User: The target is a PepSY domain-containing protein from Capnocytophaga: MKHLLFTAFLLLGAFSNAQTKIIVPHPETGREMFYFNEEPYKDWELKYQYSRRSAKTGELLFIKTLAGSSGYVKIAEYDDSLQITEVSYHTSKEYAFVYNKEKLLEEVTSYFQTLPIGVWKEYNDKGEVTKENDMDKQYKMSIDCLMQIMKERYDIDLIKDPVSVLYTEKTRPIYIVTYSYGPYTSRWITIDVNTGETLFDKCLSGDDFYEYEEQIYRPK
The starting nanobody, numbered sequentially along its chain: QVQLQESGGGLVQPGGSLRLSCAASGRTVNPLYASWFRQAPGKEREFVATAFRYTNTPFYADSVQGRFTVSRDNAKNTVYLQMNSLKPEDTAVYYCAIALTSPGGGIKRYWGQGTQVTVSS

Predicted complex (target, then binder):
Amino acid sequence: MKHLLFTAFLLLGAFSNAQTKIIVPHPETGREMFYFNEEPYKDWELKYQYSRRSAKTGELLFIKTLAGSSGYVKIAEYDDSLQITEVSYHTSKEYAFVYNKEKLLEEVTSYFQTLPIGVWKEYNDKGEVTKENDMDKQYKMSIDCLMQIMKERYDIDLIKDPVSVLYTEKTRPIYIVTYSYGPYTSRWITIDVNTGETLFDKCLSGDDFYEYEEQIYRPK
Amino acid sequence: QVQLQESGGGLVQPGGSLRLSCAASGRTVNPLYASWFRQAPGKEREFVATAFRYTNTPFYADSVQGRFTVSRDNAKNTVYLQMNSLKPEDTAVYYCAIALTSPGGGIKRYWGQGTQVTVSS
């Protein structure tokens, strides 16, 4: 049986003038992120809570860390802003969402471990992008390419394995992959970003690490 | 902007143990690694141990191997130094440091104010 309610169709015209809600989707889940919202984390376990006022600046800092099944979130409150930092247990990727004092999204950043990745965005109070920086462009060889090299050559999974990844262009563009090789030593593997060739593969003690780190990351 | 707070120092007898803590706070802090250094009176600061954010096994100076254990709790932005079998030679001010990478590949280190460890009978 076909039943048409003309009253319902006539009301659709009135709804067509409603202002569109501002939506800024989460880069991975699509969840709305423009408005500060703790509801997604309400049933997560409180693992850590801290507050203090800086002796130098007088600024209040309140931090809580909530744990879920796939990761944890750090929610930080300052006098003039809030920040959500999402950390996955199953990836090396992190997202930071910075909110202004009106609790509107101001900035989104993302990282592979500590290395800036992805498109970083800044927003105005209408949810419009005002600045974009493609942080992937700074890496002449992509981190994805590095992942392939490390898996094929060394059977190292940069996401699953407990390794650290460093990047520098100070003397030449290199990636460094390091992890514990024994109780007091670490393996250091250096990959030339331009050629993909292994430049260095050695086990270092703690004292050797400090000297090696100074040579690579000097100058200030 | 980045603030480090060490705690856990004190006076202990030889053979005793102490646990140092270093809590990091500040806006948008994602350190690559955290380290412990120490400085005895009249001596240069020396490396003790380093814990990376994304590995589970740290590095140690040869002088503390087998006696000290560094660990990291990323959810709390806190690094620990468990010091066992303490010797008078371990007497020093212990400093926590974190390392941040910058665009272009440099490292910038931020230092705590230090905590005194004294090992004497």

Expert: All structures and binding effects here are computed, not measured in a laboratory.

User: Take N30S+R53L+T101I+G104E. The binder's Arg53, in CDR2, forms a salt bridge with target Glu94; the other three only graze the target. Briefly, the effect on binding?

Expert: A large predicted loss, with no reliable pose. Leucine cannot pair with Glu94, a plausible cause, though four edits share the blame. The start remains the reference.

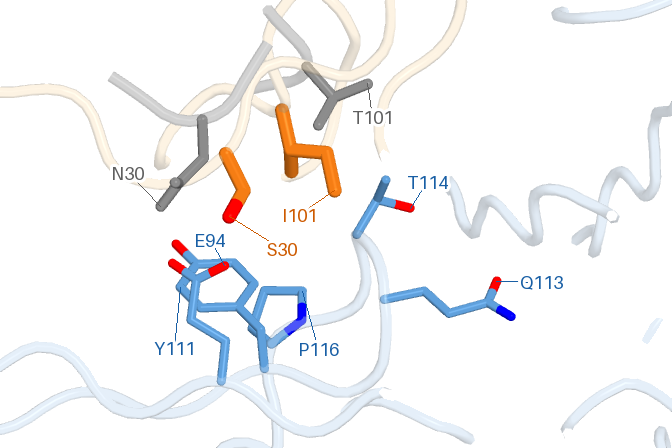
T101I and N30S near target Glu94 and Thr114, with old side chains gray, new ones orange and target residues blue. The close-ups each come from a single predicted structure, whose polar contacts are dashed; the discussion ignores those that don't recur across predictions.

User: R53T+T55G changes that arginine and Thr55, which rests against target Pro162 and Val163. Does this variant hold on as well?

Expert: No, it is predicted to hold far less well, and its placement is uncertain. The lost salt bridge is again a suspect.

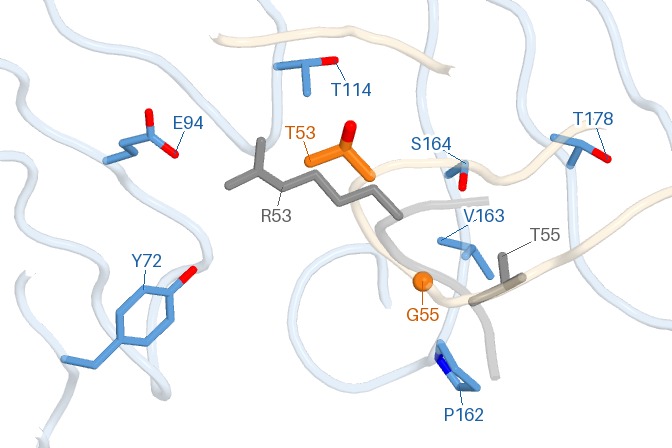
T55G and R53T near target Glu94, Pro162 and Val163.

User: In CDR3, Gly104 brushes target Glu169, and Gly105 brushes Tyr167 and Thr168. Is G104I+G105R an upgrade?

Expert: No, a steep predicted downgrade without a dependable pose. Perhaps the loop needs glycine's flexibility or small size.

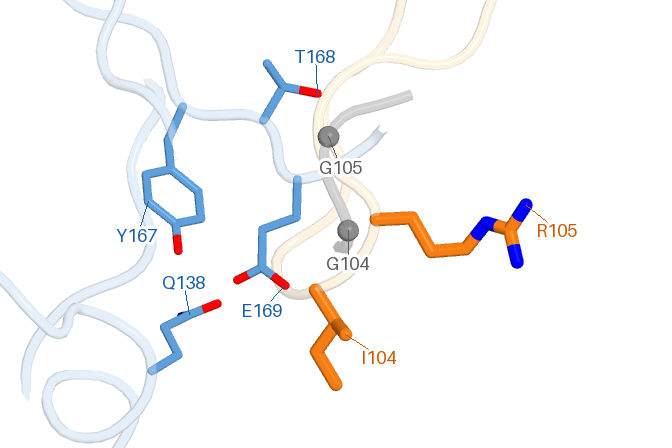
G104I and G105R near target Tyr167, Thr168 and Glu169.

User: What about Y33W+P58G+I107T+R109G? Tyr33 hydrogen-bonds to target Glu213, Pro58 grazes Ser180, Ile107 leans on Tyr217, and Arg109 pairs with Glu213 and Glu214.

Expert: Predicted binding drops sharply, and no clear pose emerges. Three edits alter partners of the same acidic target region, which may be too much to lose.

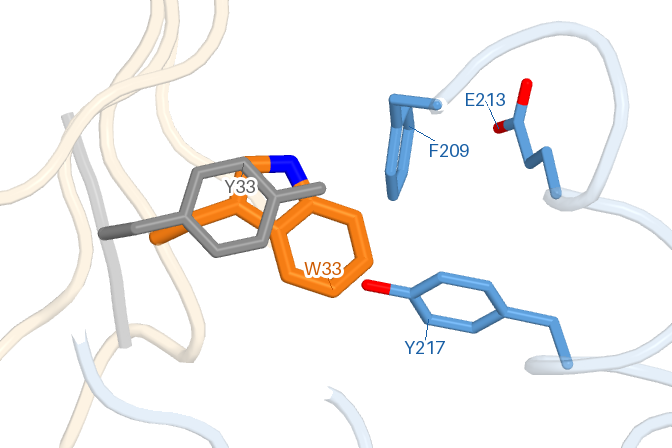
Y33W near target Phe209, Glu213 and Tyr217.

User: Does R27K+Y54F+N56G+I107V keep its grip? Arg27 pairs with target Glu59 and Asp80, Tyr54 hydrogen-bonds to Glu94, Asn56 skims Pro162, and Ile107 meets Tyr217.

Expert: No, the modelled grip is far weaker, the pose unresolved. Phenylalanine lacks tyrosine's hydrogen-bonding hydroxyl, but that edit isn't isolated.

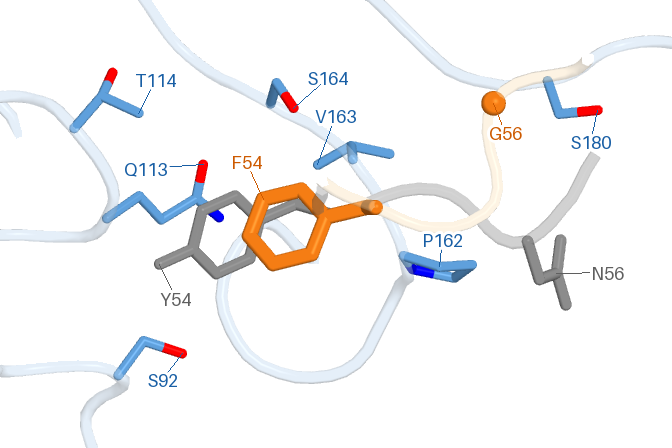
Y54F and N56G near target Gln113, Pro162 and Val163.

User: Thr28 lightly touches target Gln83, while Phe59 nestles against Ser186, Trp188 and Phe209. Is T28S+F59W better than the reference?

Expert: No, it is predicted to be much worse, with no trustworthy pose. Tryptophan may be too bulky for that aromatic patch.

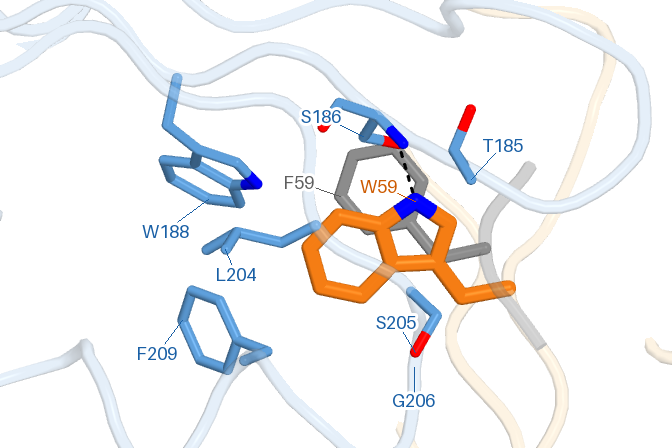
F59W near target Ser186, Trp188 and Phe209.

User: Asn30 grazes target Glu94, Tyr111 and Thr114, and Gly105 grazes Tyr167 and Thr168. Briefly, N30S+G105T and binding?

Expert: Heavily impaired in the prediction, with no settled placement. Such faint contacts don't explain it.

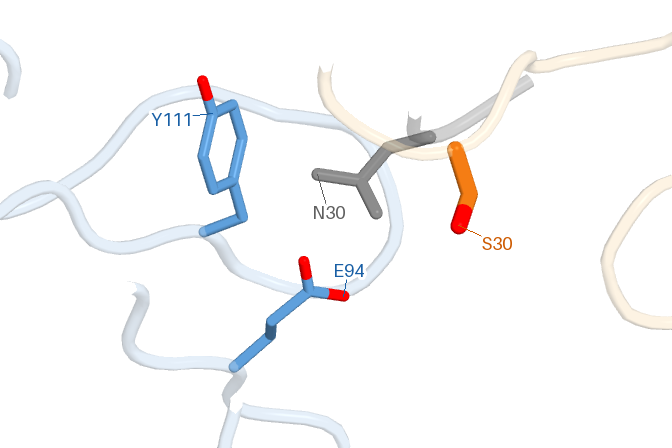
N30S near target Glu94 and Tyr111.

User: Consider L32A+Y54R+T57I+I107L. Leu32 contacts target Thr114 and Leu166, Tyr54 bonds to Glu94 and the Val163 backbone, Thr57 bonds to Ser180, and Ile107 meets Tyr217. Does it hold on as well?

Expert: Yes, and the prediction is even better, making this the reference. Arg54 lies against target Gln113 and hydrogen-bonds to the backbone of Ile159, Asp161 and Val163. Ala32, Ile57 and Leu107 still touch Thr114, Ser180 and Tyr217, respectively. Arginine can donate to several backbone carbonyls at once, a likely benefit, though the credit is shared.

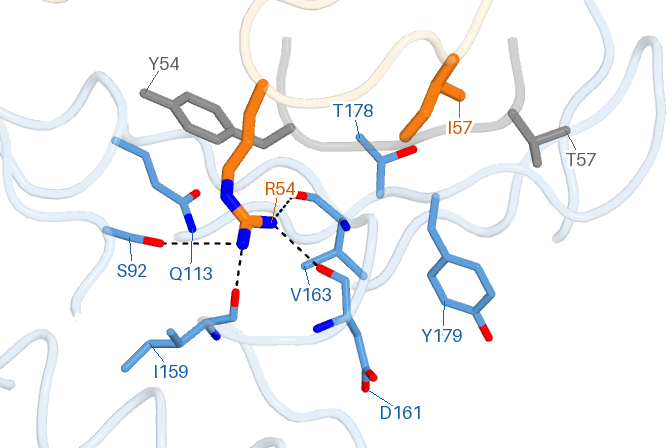
Y54R and T57I near target Ile159, Asp161, Val163 and Tyr179.

User: R54V+L107V changes that arginine and the leucine against target Tyr217. An upgrade?

Expert: No, a large predicted downgrade, lacking a credible pose. Valine's side chain cannot make those hydrogen bonds, and at 107 it may fall short of the tyrosine.

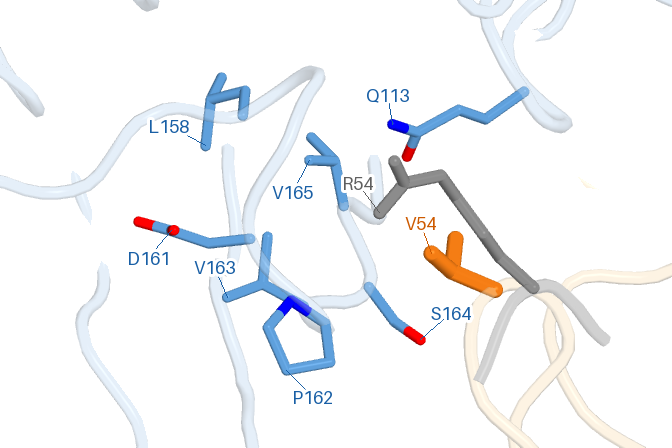
R54V, laid onto the earlier design's pose, near target Leu158, Asp161 and Val163.

User: Phe59 now contacts target Ser186, Gly206 and Phe209, and Gly105's backbone bonds to Gln138. What does F59L+G105R do?

Expert: It greatly weakens predicted binding and leaves the pose in doubt. Larger and smaller replacements for Phe59 have both fared badly, suggesting a close fit, but G105R also appeared in an earlier loss.

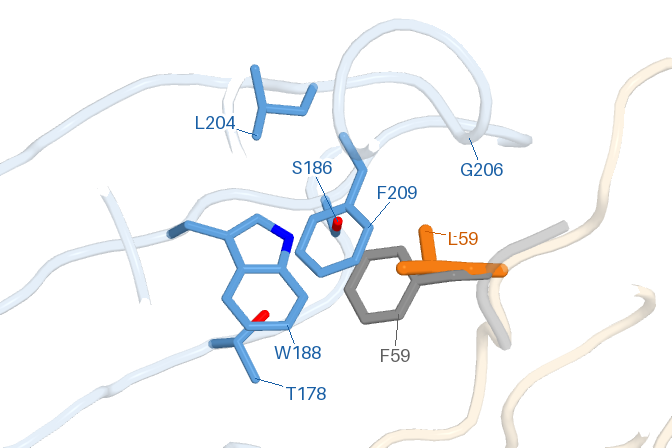
F59L near target Ser186, Trp188 and Phe209.

User: Gly26 skims target Tyr78, and Thr101 rests against Pro116. Does G26N+T101Y hold on as well as the reference?

Expert: Yes, better in the prediction, so both edits carry forward. Tyr101 spreads across target Thr114, Leu115 and Pro116 and hydrogen-bonds to the Tyr167 backbone. Asn26 only brushes Glu59 and Tyr78, so the broad ring with its polar tip is the likelier contributor.

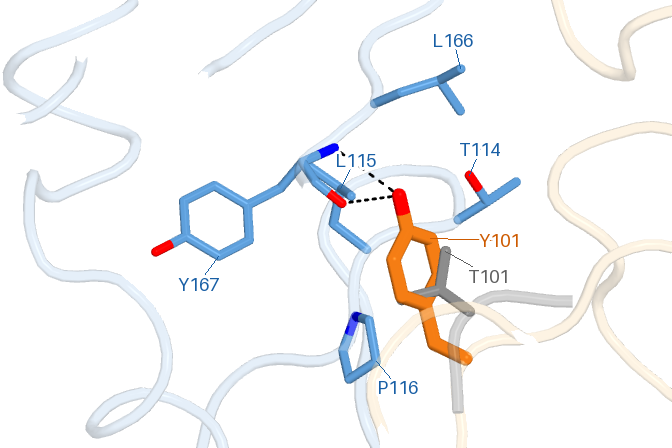
T101Y near target Thr114, Leu115, Pro116 and Tyr167.

User: Is N26G+Y33K an upgrade? Besides Asn26's light contacts, it affects Tyr33, which touches target Leu166 and hydrogen-bonds to Glu213 and Tyr217.

Expert: No, it is a major predicted downgrade. Lys33 keeps only a bond to Tyr217, Gly26 makes little contact, and the binder's Thr28 loses its bonds to target Tyr78. A positive charge near Glu213 seems a poor substitute for the ring.

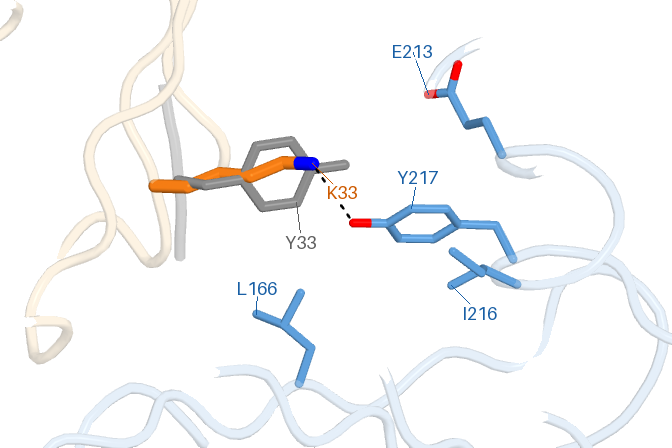
Y33K near target Leu166, Glu213 and Tyr217.

User: Ser35 grazes target Glu213, and Phe52 presses against Ser164, Thr178 and Phe209. Briefly, S35I+F52S?

Expert: Computed binding falls steeply, with no convincing pose. Serine probably leaves a gap where the ring sat, and isoleucine may crowd the glutamate.

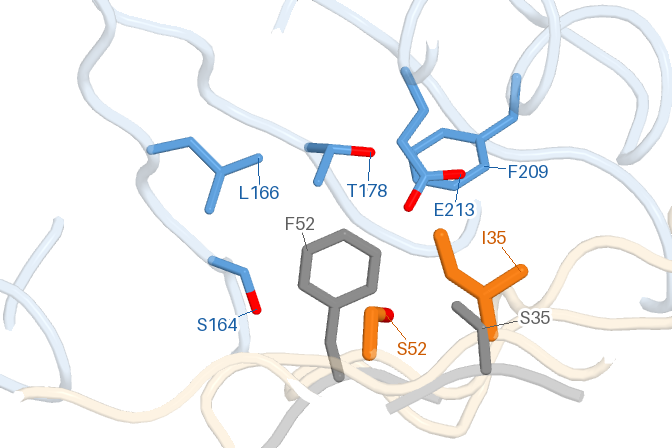
F52S and S35I, laid onto the earlier design's pose, near target Thr178, Phe209 and Glu213.

User: Does N26G+A32S+R54I+P103S hold on as well? Asn26 and Ala32 make faint contacts, Arg54 bonds to the target's backbone around Asp161, and Pro103 touches Trp120 and Met135.

Expert: No, it is predicted to hold less well. Ser32 bonds to target Thr114, Ser103 keeps Trp120 and bonds to Asn133, and Gly26 has no lasting contact. Ile54 still touches Gln113 but loses arginine's hydrogen bonds, probably outweighing the gains. This loss is milder than with N26G+Y33K, hinting that Y33K did much of that damage.

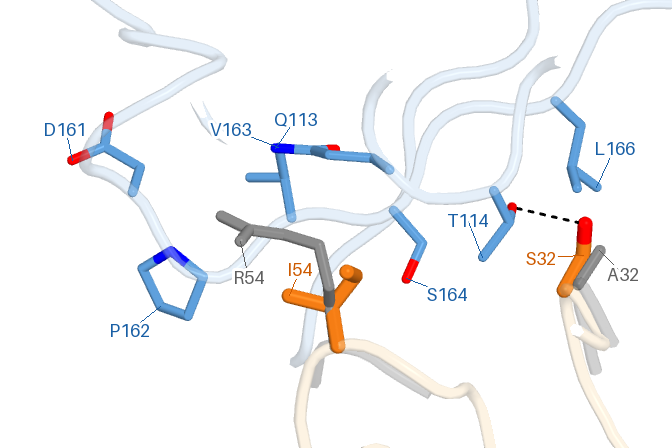
R54I and A32S near target Gln113, Thr114 and Val163.

User: Tyr33 and Arg109 both engage target Glu213 and Tyr217, and Arg109 also pairs with Glu214. Is Y33D+R109N an improvement?

Expert: No, a large predicted setback. Asp33 merely skims target Ser164, and Asn109 finds no stable partner. Removing a positive charge and adding a negative one likely suits these glutamates poorly.

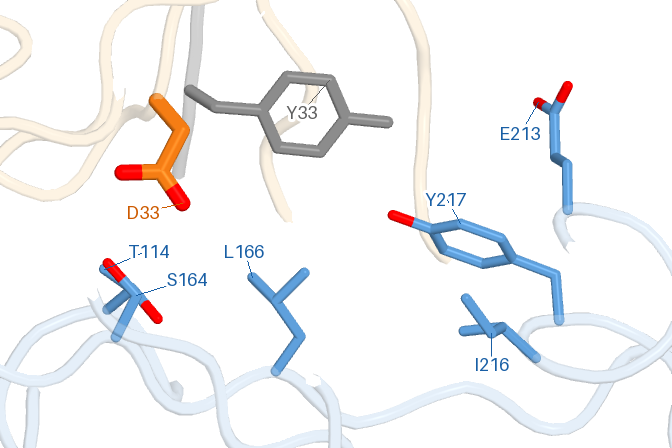
Y33D near target Ser164, Glu213 and Tyr217.

User: Asn26 brushes target Glu59 and Tyr78; Leu107 lies against Ile216 and Tyr217. How does N26E+L107K affect binding?

Expert: It is predicted to impair it severely, leaving the placement unclear. Glu26 may repel target Glu59, while lysine brings charge to a hydrophobic contact.

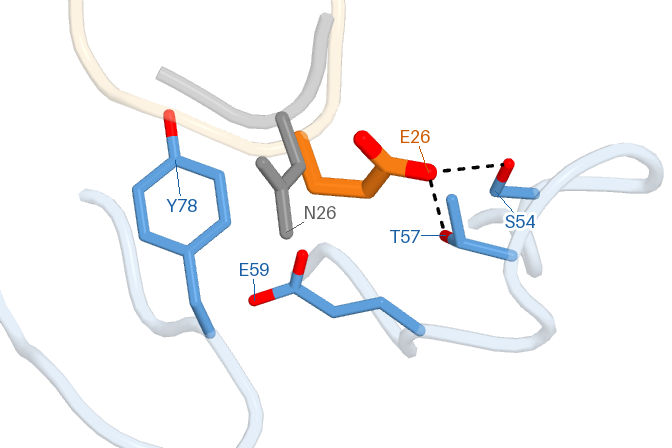
N26E near target Glu59 and Tyr78.

User: Thr55 now rests against target Tyr179, and Ala99 grazes Tyr217. Does T55G+A99T hold on as well?

Expert: Yes, and it is predicted to hold better, becoming the reference. Gly55 only skims target Pro162 and Ser180, and Thr99 still grazes Tyr217, so their contacts don't explain the gain. Elsewhere, the binder's Ser25 and Thr28 gain backbone bonds to target Arg52 and Gln83, while Tyr33 loses Leu166 and its Tyr217 bond. Glycine may let CDR2 settle differently. Its tolerance here points toward R53T in the earlier R53T+T55G loss, although the background differs.

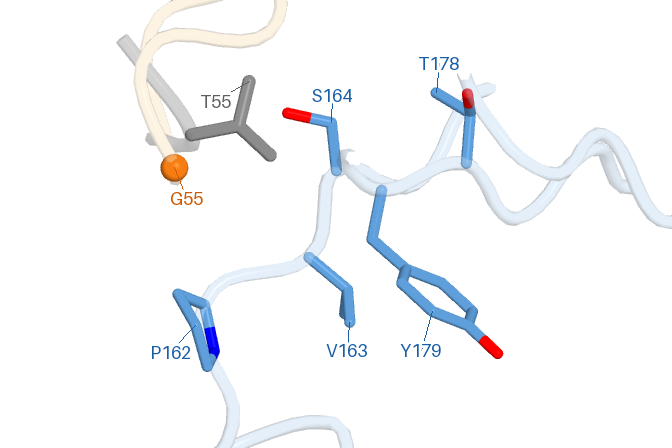
T55G near target Pro162, Val163 and Tyr179.

User: Which design is best overall?

Expert: That one, carrying G26N+L32A+Y54R+T55G+T57I+A99T+T101Y+I107L. It is predicted to bind far better than the start, with a confidently modelled interface: QVQLQESGGGLVQPGGSLRLSCAASNRTVNPAYASWFRQAPGKEREFVATAFRRGNIPFYADSVQGRFTVSRDNAKNTVYLQMNSLKPEDTAVYYCAITLYSPGGGLKRYWGQGTQVTVSS

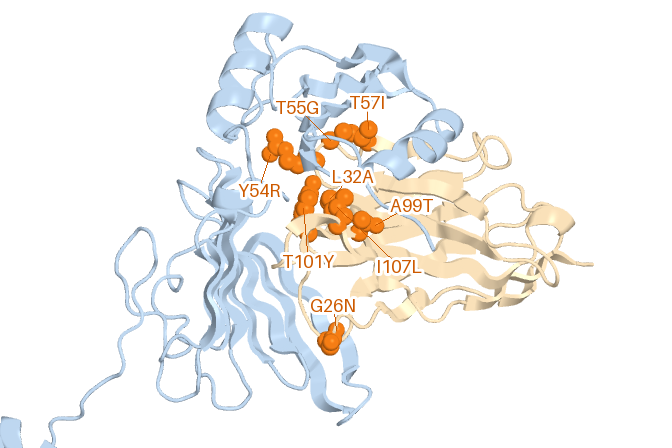
The final complex, with the target pale blue, the binder pale orange and side chains that differ from the start as orange spheres.

User: What does this target want from a binder?

Expert: The predictions favor arginines at binder position 53, pairing with target Glu94; at 54, bonding to the backbone of Leu158, Ile159, Asp161 and Val163; and at 109, pairing with Glu213. They favor phenylalanines at 52 and 59 against target Trp188 and Phe209, tyrosine at 33 beside Glu213, and tyrosine at 101 across Thr114 to Pro116. Leucine suits 107, near target Ile216, and glycines suit 55, 104 and 105.

They disfavor removing those arginines, replacing those rings, enlarging the CDR3 glycines, charging position 107 or putting acids near the target's glutamates. Every design combines edits, so each preference remains an inference.